Side-chain substitutions in a minibinder against the ribonuclease P protein

The target is the protein component of bacterial ribonuclease P, the enzyme that trims the 5′ ends of precursor tRNAs.

Target sequence: MIEALSGRRTFERLRAEGMRRGRGPLRLVSRPAPAHNPTQSARIGFSISRKVGNAVQRNRIRRRIRATLQDISRQTPSILPPGDYLFRVTSKIEHWSPSELRAIVSELLSPSAMSGAKP

The binder is a 92-residue minibinder that starts as: SLYKELELEVEYDEENDQYKLDALFKIGDKNLYGIFDVIADAYEKGEGGEIILAPLVDEDGNKPAEEYLKIAEEMIKKYFPKLKFVISEEYN

The two are predicted to dock like this:
Amino acid sequence: MIEALSGRRTFERLRAEGMRRGRGPLRLVSRPAPAHNPTQSARIGFSISRKVGNAVQRNRIRRRIRATLQDISRQTPSILPPGDYLFRVTSKIEHWSPSELRAIVSELLSPSAMSGAKP
Amino acid sequence: SLYKELELEVEYDEENDQYKLDALFKIGDKNLYGIFDVIADAYEKGEGGEIILAPLVDEDGNKPAEEYLKIAEEMIKKYFPKLKFVISEEYN
């Protein structure tokens, strides 16, 4: 089940404790749900730089990513387990095809994509 | 009779301790888009603060017709009935 990310403390915990991954302009910060409190939802939020576009363009980006996550959740639920997920977009991605976006999002969700240790 | 739906996407701005909202107003077959800022405590309590509203735009980024702006204003006031609204020209 996919829900919207909310709550000031949730954003603060993500910033402080989240695992970070990235592929160019698309980045992910995530925290798994606690094992003792097994929620049934992945909570999805966005941080899209205003230089990426106006409100219309940013809304479209969010809808594309949510649709991709819904498809992934239906086909391979194990790669989107319950937890908090913040997708950051730092420059234009409108030129990405649906298949490119899906591939990148799937890669960011994969445990084997742990190449982004910060220097 | 006229279909109306307000969708809000919320991002917390820690630097300013406020929420930034991207809003989509669905009014019949039209979509209007807006940006709101609101102090985090006021948003969470639903009172005791102001919503700073940028001018709304249609899907092409243009100024919407006045009747749609009036409907959108009513929709957001119904959603946040205890907050004050301030319009800002700093949209873009």
């Amino acid at each position: 089940m996919i829900e919207a990310l909310s709550g000031r403390r949730t954003f603060e915990r993500l910033r402080a404790e989240g695992m970070r991954r990235g592929r160019g302009p698309l980045r992910l910060v995530s925290r798994p749900a606690p094992a003792h409190n097994p929620t049934q939802s992945a909570r999805i939020g966005f941080s899209i730089s205003r230089k990426v576009g106006n409100a219309v363009q940013r809304n479209r980006i969010r809808r594309r990513i949510r649709a991709t996550l819904q498809d992934i959740s239906r086909q391979t639920p194990s790669i989107l387990p319950p937890g908090d997920y913040l997708f950051r977009v730092t420059s234009k991605i409108e030129h990405w095809s649906p298949s490119e976006l899906r591939a990148i999002v799937s890669e960011l969700l994969s445990p084997s994509a742990m190449s982004g240790a910060k220097p | 009779s006229l279909y109306k739906e307000l969708e809000l996407e919320v991002e917390y701005d820690e630097e300013n301790d406020q929420y930034k909202l991207d809003a989509l107003f669905k009014i019949g077959d039209k979509n209007l888009y807006g940006i709101f800022d609101v102090i985090a405590d006021a948003y969470e309590k639903g009172e005791g603060g102001e919503i700073i509203l940028a001018p709304l735009v249609d899907e092409d980024g243009n100024k919407p017709a006045e009747e749609y702006l009036k409907i959108a204003e009513e929709m957001i006031k119904k959603y946040f009935p205890k907050l004050k609204f301030v319009i800002s020209e700093e949209y873009n």

The target's site is rich in arginine. Its helices supply Arg8, Phe11, Glu12 and Arg15, along with Arg50, Ala55, Val56, Arg58, Asn59, Arg62, Arg63 and Arg66. A strand adds Phe46 and Ser47, and a loop adds Asn54.

All structures and outcomes here are predicted by modelling, and none has been checked by experiment. Every substitution is in the binder, and each mutant is made from and compared with the running best, initially the starting design.

1. What happens with Y12Q in strand 1 and E44P in helix 1? Prediction: The mutant is predicted to bind far more weakly, with no reliable pose. In the starting design, binder Tyr12 lies against target Arg8, Phe11 and Glu12, and binder Glu44 forms a salt bridge with that arginine. Glutamine lacks the ring, while proline removes the charge and may distort the helix, so either could be responsible.

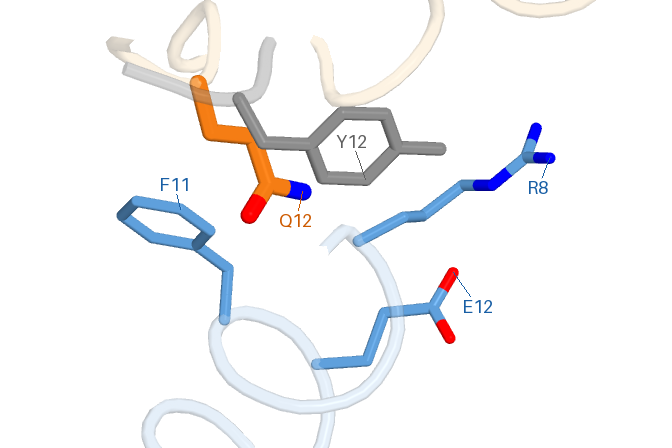
Y12Q overlaid on the earlier pose, with the old side chain gray, the new one orange, and target Arg8, Phe11 and Glu12 blue. Each close-up shows one of several predicted models, with close polar atoms joined by dashes; a bond that most other predictions lack is treated as absent in the text.

2. How do K20E and D22Y, both in strand 2, affect binding? Prediction: Much weaker binding is expected, and the mutant cannot be placed with confidence. Binder Lys20 sits near the like charge of target Arg50, so glutamate looks reasonable there. However, binder Asp22 forms salt bridges with target Arg58 and Arg62, and replacing it with a bulky neutral ring may outweigh any benefit.

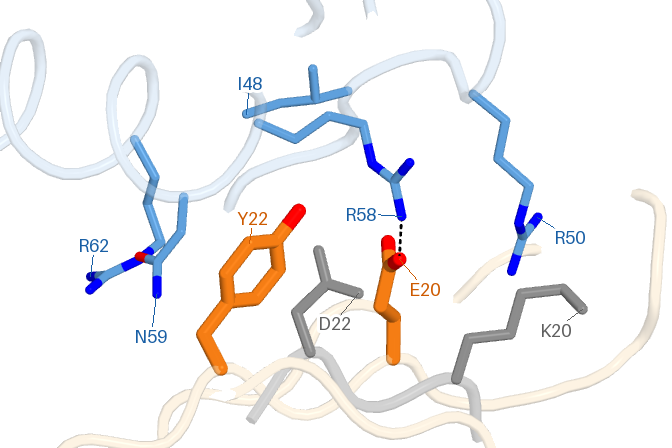
D22Y and K20E, shown with target Arg50, Arg58, Asn59 and Arg62.

3. What follows from E11L in strand 1 and Y33L in strand 3? Prediction: This pair is modelled as binding far more weakly. Binder Glu11 hydrogen-bonds to target Ser47, and binder Tyr33 covers target Ala55, Val56 and Asn59. Leucine offers neither a polar tip nor a broad ring, but without a dependable pose the cause stays uncertain.

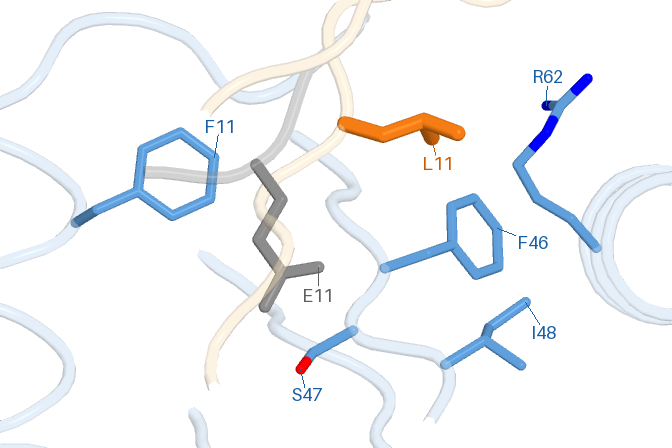
E11L among target Phe11, Phe46, Ser47, Ile48 and Arg62.

4. How does the binder fare with L24F in strand 2 and E44Y in helix 1? Prediction: It is predicted to bind much more weakly, and no trustworthy complex emerges. Binder Leu24 only grazes target Asn59, so there is little contact to lose, though a larger side chain might disturb local packing. Tyrosine at position 44 cannot keep the salt bridge to target Arg8, a possible cost shared with mutant 1.

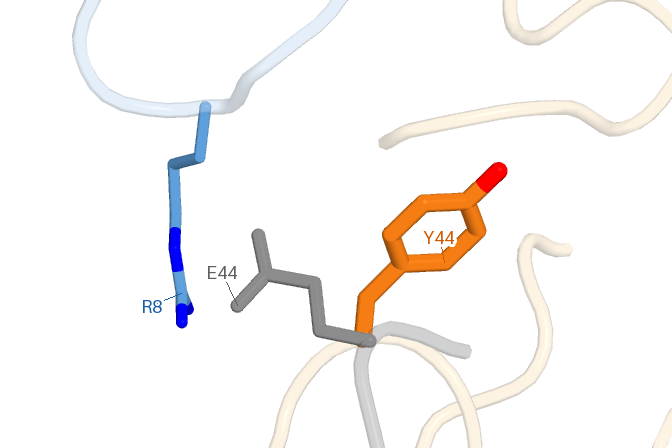
E44Y beside target Arg8, with the mutant overlaid on the earlier pose.

5. What is the effect of P55E in strand 4 with E59F in a loop? Prediction: Computed binding is about the same, and the starting design stays the running best. Unlike the proline, binder Glu55 rests on target Asn54 and Ala55 and hydrogen-bonds to the latter's backbone. Binder residue 59 only brushes target Val56 in either form. Losses elsewhere, including the hydrogen bond from binder Tyr19 to the backbone of target Arg8, may offset the gains.

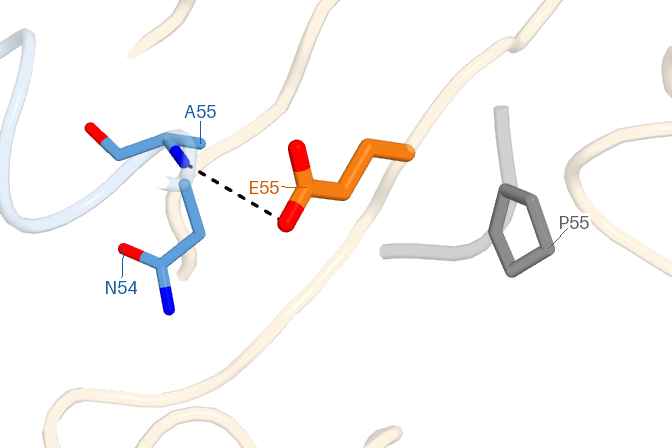
P55E near target Asn54 and Ala55, with the earlier binder overlaid on the new pose.

6. What do V10A in strand 1 and I35A in strand 3 do together? Prediction: The mutant is predicted to bind far more tightly and becomes the running best. Binder residue 10 hardly meets target Phe11 before or after. Binder Ile35 lies against target Arg50 and Ala55, whereas Ala35 just reaches target Arg58. These contacts do not explain the gain, although smaller side chains might relieve crowding.

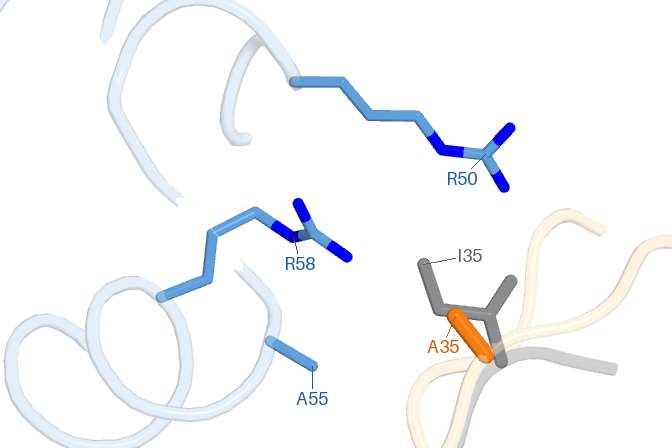
I35A with target Arg50, Ala55 and Arg58.

7. How does binding respond to K26E in strand 2 and A35Q in strand 3? Prediction: Binding is expected to weaken, so neither is kept. Binder Glu26 turns a like-charge encounter with target Arg63 into a salt bridge, and binder Gln35 leans on target Arg50 and hydrogen-bonds to target Arg58. Both look favorable, so the contacts do not account for the result. A preference for a small residue at position 35 would fit this mutant and the previous one.

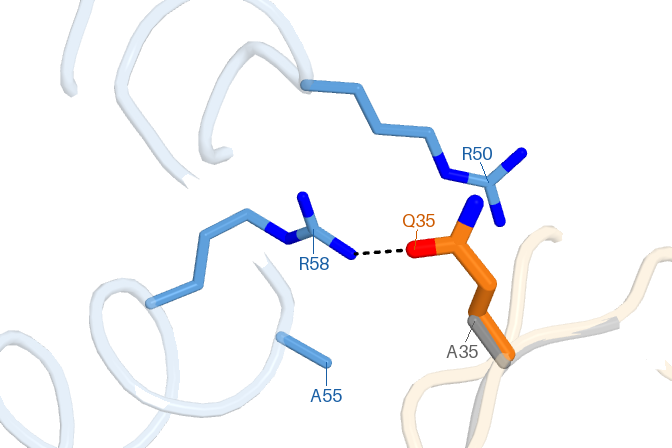
A35Q with target Arg50, Ala55 and Arg58.

8. What comes of D37Y in strand 3 and E59Y in a loop? Prediction: The mutant is computed to bind more weakly. Binder Tyr37 still touches target Arg50 but cannot form the salt bridge that aspartate makes. Binder Tyr59 gains fuller contact with target Val56, which apparently does not make up for the missing charge pair.

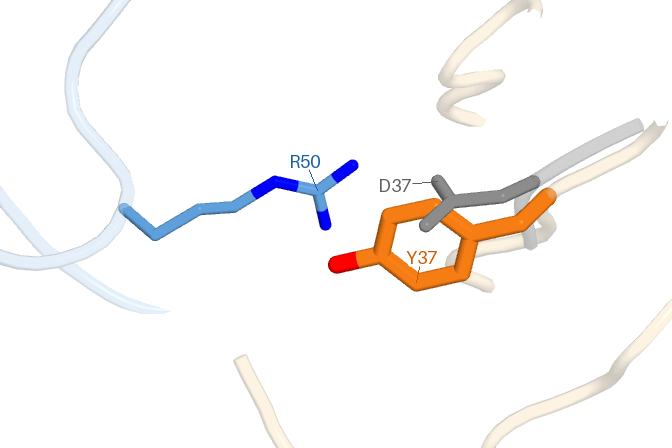
D37Y beside target Arg50.

9. What happens when strand 4 carries P55E and V57I? Prediction: Tighter binding is predicted, and both substitutions join the running best. Binder Glu55 again meets target Asn54 and Ala55 and hydrogen-bonds to the Ala55 backbone, now adding a salt bridge to target Arg58. Where binder Val57 only skims target Val56, Ile57 spreads over target Asn54, Ala55 and Val56. Mutant 5 has a different background and partner substitution, so it cannot show that isoleucine alone is responsible.

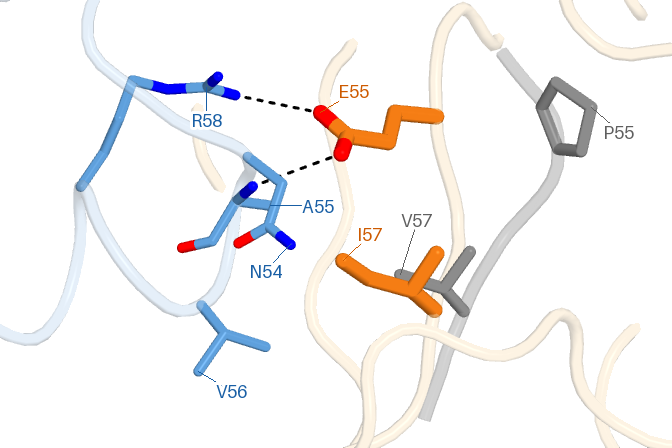
P55E and V57I with target Asn54, Ala55, Val56 and Arg58, the earlier binder overlaid on the new pose.

10. How do Y33Q in strand 3 and A54Q in strand 4 compare with the running best? Prediction: The mutant is expected to bind far more weakly. Binder Gln33 touches target Ala55, Val56 and Asn59 just as tyrosine does, and binder residue 54 stays at the fringe of target Arg50. The unchanged partners leave the drop unexplained, but an aromatic ring may cover this patch better than either glutamine or the leucine of mutant 3.

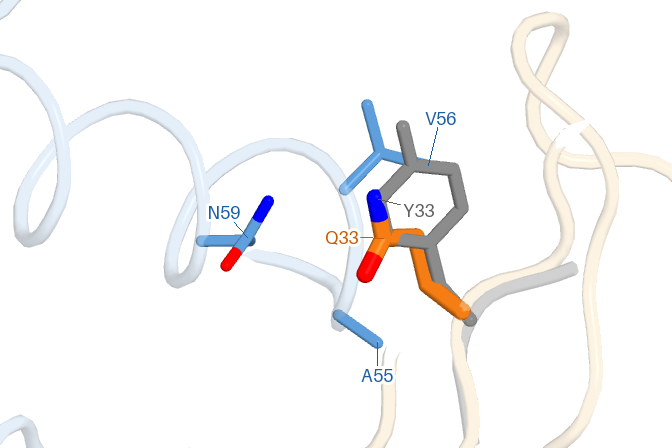
Y33Q against target Ala55, Val56 and Asn59.

11. What results from E11V in strand 1 and A54K in strand 4? Prediction: This mutant is predicted to bind more tightly and takes over as the running best. Binder Val11 gives up glutamate's hydrogen bonds to target Ser47 and the Ile48 backbone, but still touches Ser47 and gains target Phe11. Binder Lys54, like the alanine, scarcely reaches target Arg50. Valine's nonpolar contact and preference for strands may help, though its effect is not isolated.

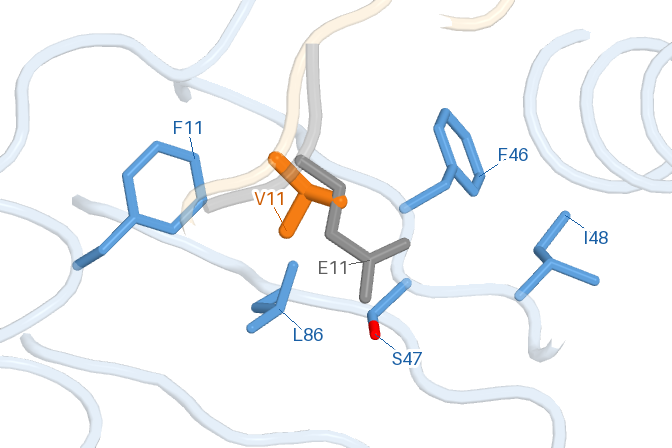
E11V among target Phe11, Phe46, Ser47, Ile48 and Leu86.

12. What do Y19H in strand 2 and E44D in helix 1 change? Prediction: Modelled binding becomes much weaker. Binder His19 touches target Arg8 and Phe11 but lacks tyrosine's hydrogen bond to the Arg8 backbone. Binder Asp44 loses glutamate's packing, salt bridge and hydrogen bond with the same arginine, suggesting that reach matters as well as charge. Contacts along binder strand 1 also shift.

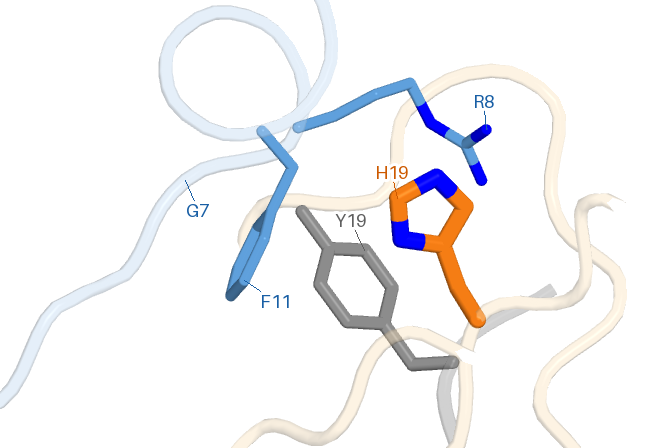
Y19H near target Gly7, Arg8 and Phe11.

13. How does the design fare with K20N in strand 2 and A40K in helix 1? Prediction: It is predicted to bind far more weakly. Binder Asn20 stays against target Arg50 without lysine's like charge. Binder Ala40 lies against target Arg8, but Lys40 makes no lasting contact, and binder Asp17 and Asp41 lose their salt bridges to that arginine. A long, positive side chain plausibly disrupts the acidic cradle around it.

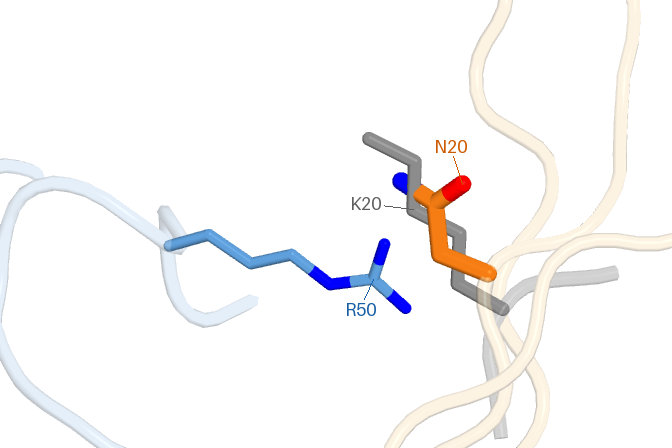
K20N beside target Arg50.

14. What is the outcome of Y12I in strand 1 with D41Y in helix 1? Prediction: A large loss of affinity is computed. Of the tyrosine's target partners, Arg8, Phe11 and Glu12, binder Ile12 keeps only Phe11, while adding a backbone hydrogen bond to target Ser47. Binder Tyr41 loses the aspartate's salt bridge to target Arg8. Binder Glu14 also switches from target Arg15 to Arg88, so the interface may shift as the hold on Arg8 loosens.

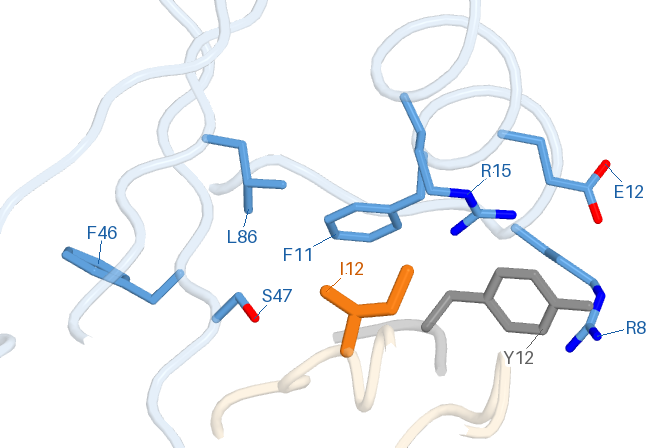
Y12I with target Arg8, Phe11, Glu12, Arg15 and Ser47.

15. What happens with E15W in a loop and D37W in strand 3? Prediction: The mutant is expected to bind much more weakly. Binder Trp15 gains a contact with target Arg15, but binder Trp37 loses the salt bridge to target Arg50 and hardly reaches it. That arginine also loses its packing with binder Lys20 and its hydrogen bond to the backbone of binder Phe36, which probably costs more than the loop contact returns.

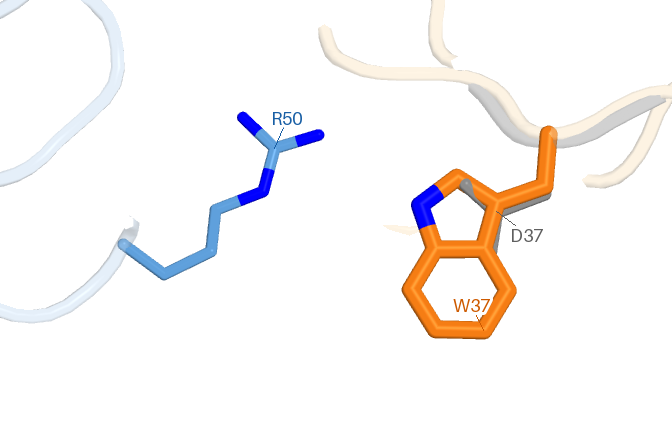
D37W beside target Arg50.

16. How do A10F in strand 1 and D22R in strand 2 affect the complex? Prediction: Far weaker binding is predicted, with no credible bound arrangement. Replacing binder Asp22 puts a positive charge where target Arg58 and Arg62 otherwise find an acid, making repulsion a likely cause. Binder Ala10 lightly touches target Leu5 and Phe11, and phenylalanine may also be too large there.

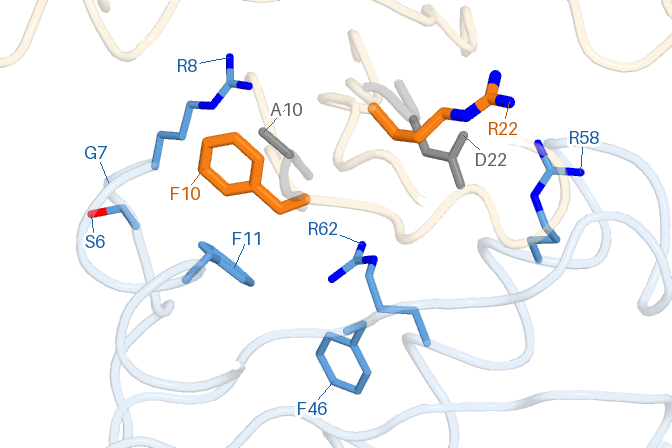
A10F and D22R with target Arg8, Phe11, Phe46, Arg58 and Arg62.

17. What follows from G34A in strand 3 and E66K in helix 2? Prediction: The mutant is modelled as binding about equally well, and the running best stands. Binder residue 34 only grazes target Ala55 in either form, and binder residue 66 has no persistent target contact with either charge, consistent with a largely undisturbed interface.

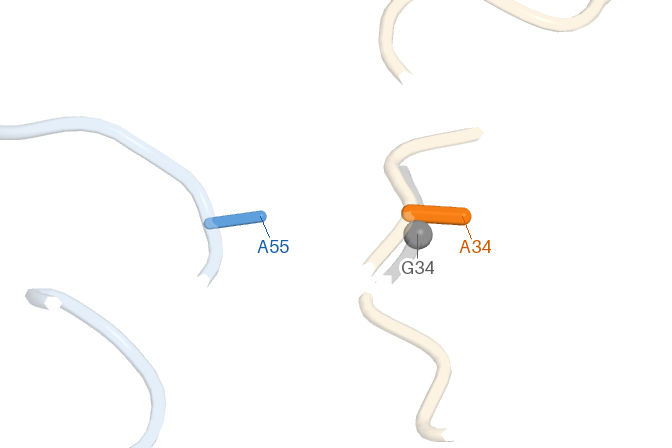
G34A next to target Ala55.

18. What is the effect of A10I in strand 1 and Y19D in strand 2? Prediction: The mutant is computed to bind far more weakly. Binder Ile10 remains marginal to target Phe11. Binder Asp19 has a suitable charge for target Arg8, yet loses tyrosine's packing and its hydrogen bond to that residue's backbone. Binder Tyr12 and Ala40 also come away from the arginine, suggesting that Tyr19 helps organize this region.

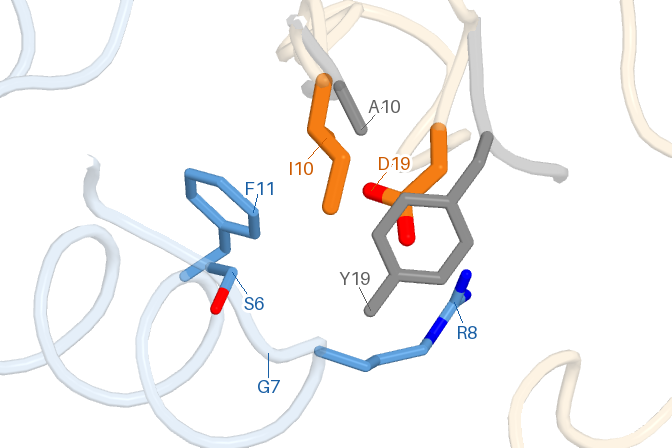
Y19D and A10I near target Ser6, Gly7, Arg8 and Phe11.

19. How does binding respond to E14N in a loop and D37Y in strand 3? Prediction: The binder is predicted to bind more weakly. Its Asn14 escapes the like charge of target Glu12 and still touches target Arg15, but without the salt bridge. Binder Tyr37 has little contact with target Arg50, which again loses its contacts with binder Lys20 and Phe36 as in mutant 15. The removal of either acid could contribute.

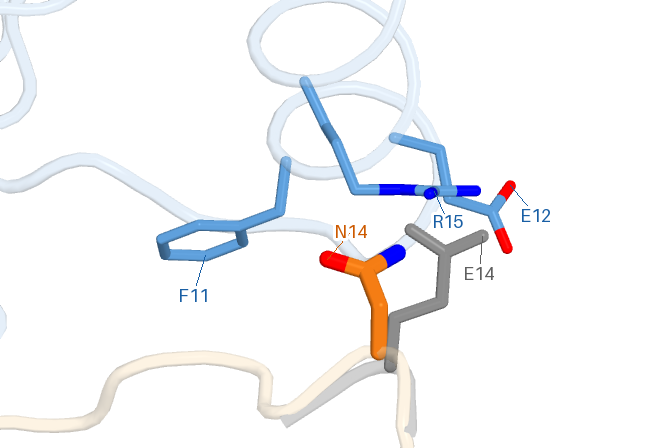
E14N with target Phe11, Glu12 and Arg15.

The best design overall is mutant 11, which carries V10A, E11V, I35A, A54K, P55E and V57I. It is predicted to bind far more tightly than the starting design, with a confidently modelled interface.

Final sequence: SLYKELELEAVYDEENDQYKLDALFKIGDKNLYGAFDVIADAYEKGEGGEIILKELIDEDGNKPAEEYLKIAEEMIKKYFPKLKFVISEEYN

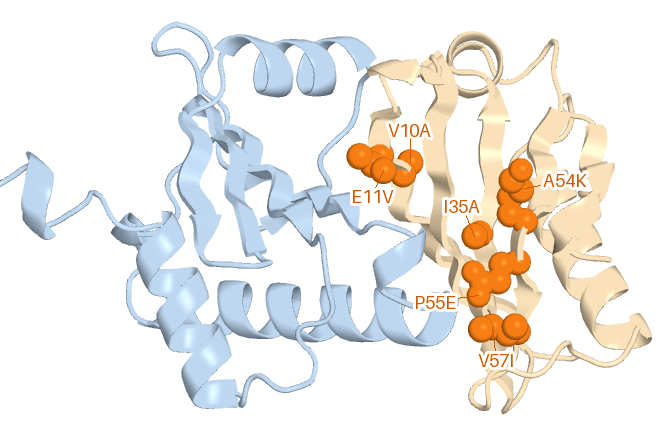
The whole final complex, with the target pale blue, the binder pale orange and the side chains that differ from the start as orange spheres.

The predictions favor a binder that meets this target's arginines with well-placed acids, although paired substitutions make each positional preference an inference. Binder Asp17, Asp41 and Glu44 surround target Arg8, supported by the binder's aromatic Tyr12 and Tyr19 and small Ala40. Binder Asp22 pairs with target Arg58 and Arg62, and binder Asp37 with target Arg50. Binder Glu7, Glu9 and Glu14 add salt bridges to target Arg63, Arg66 and Arg15, respectively.

Over the target's stretch from Asn54 to Asn59, the favored binder residues are tyrosine at 33, glutamate at 55 and isoleucine at 57. The predictions also favor valine at binder position 11, against target Phe11, and small side chains at binder positions 10 and 35. They argue against replacing the interface tyrosines, trading the arginine-facing acids for bulky or positive residues, shortening binder Glu44, or placing lysine beside target Arg8. Extra contacts alone do not ensure tighter predicted binding.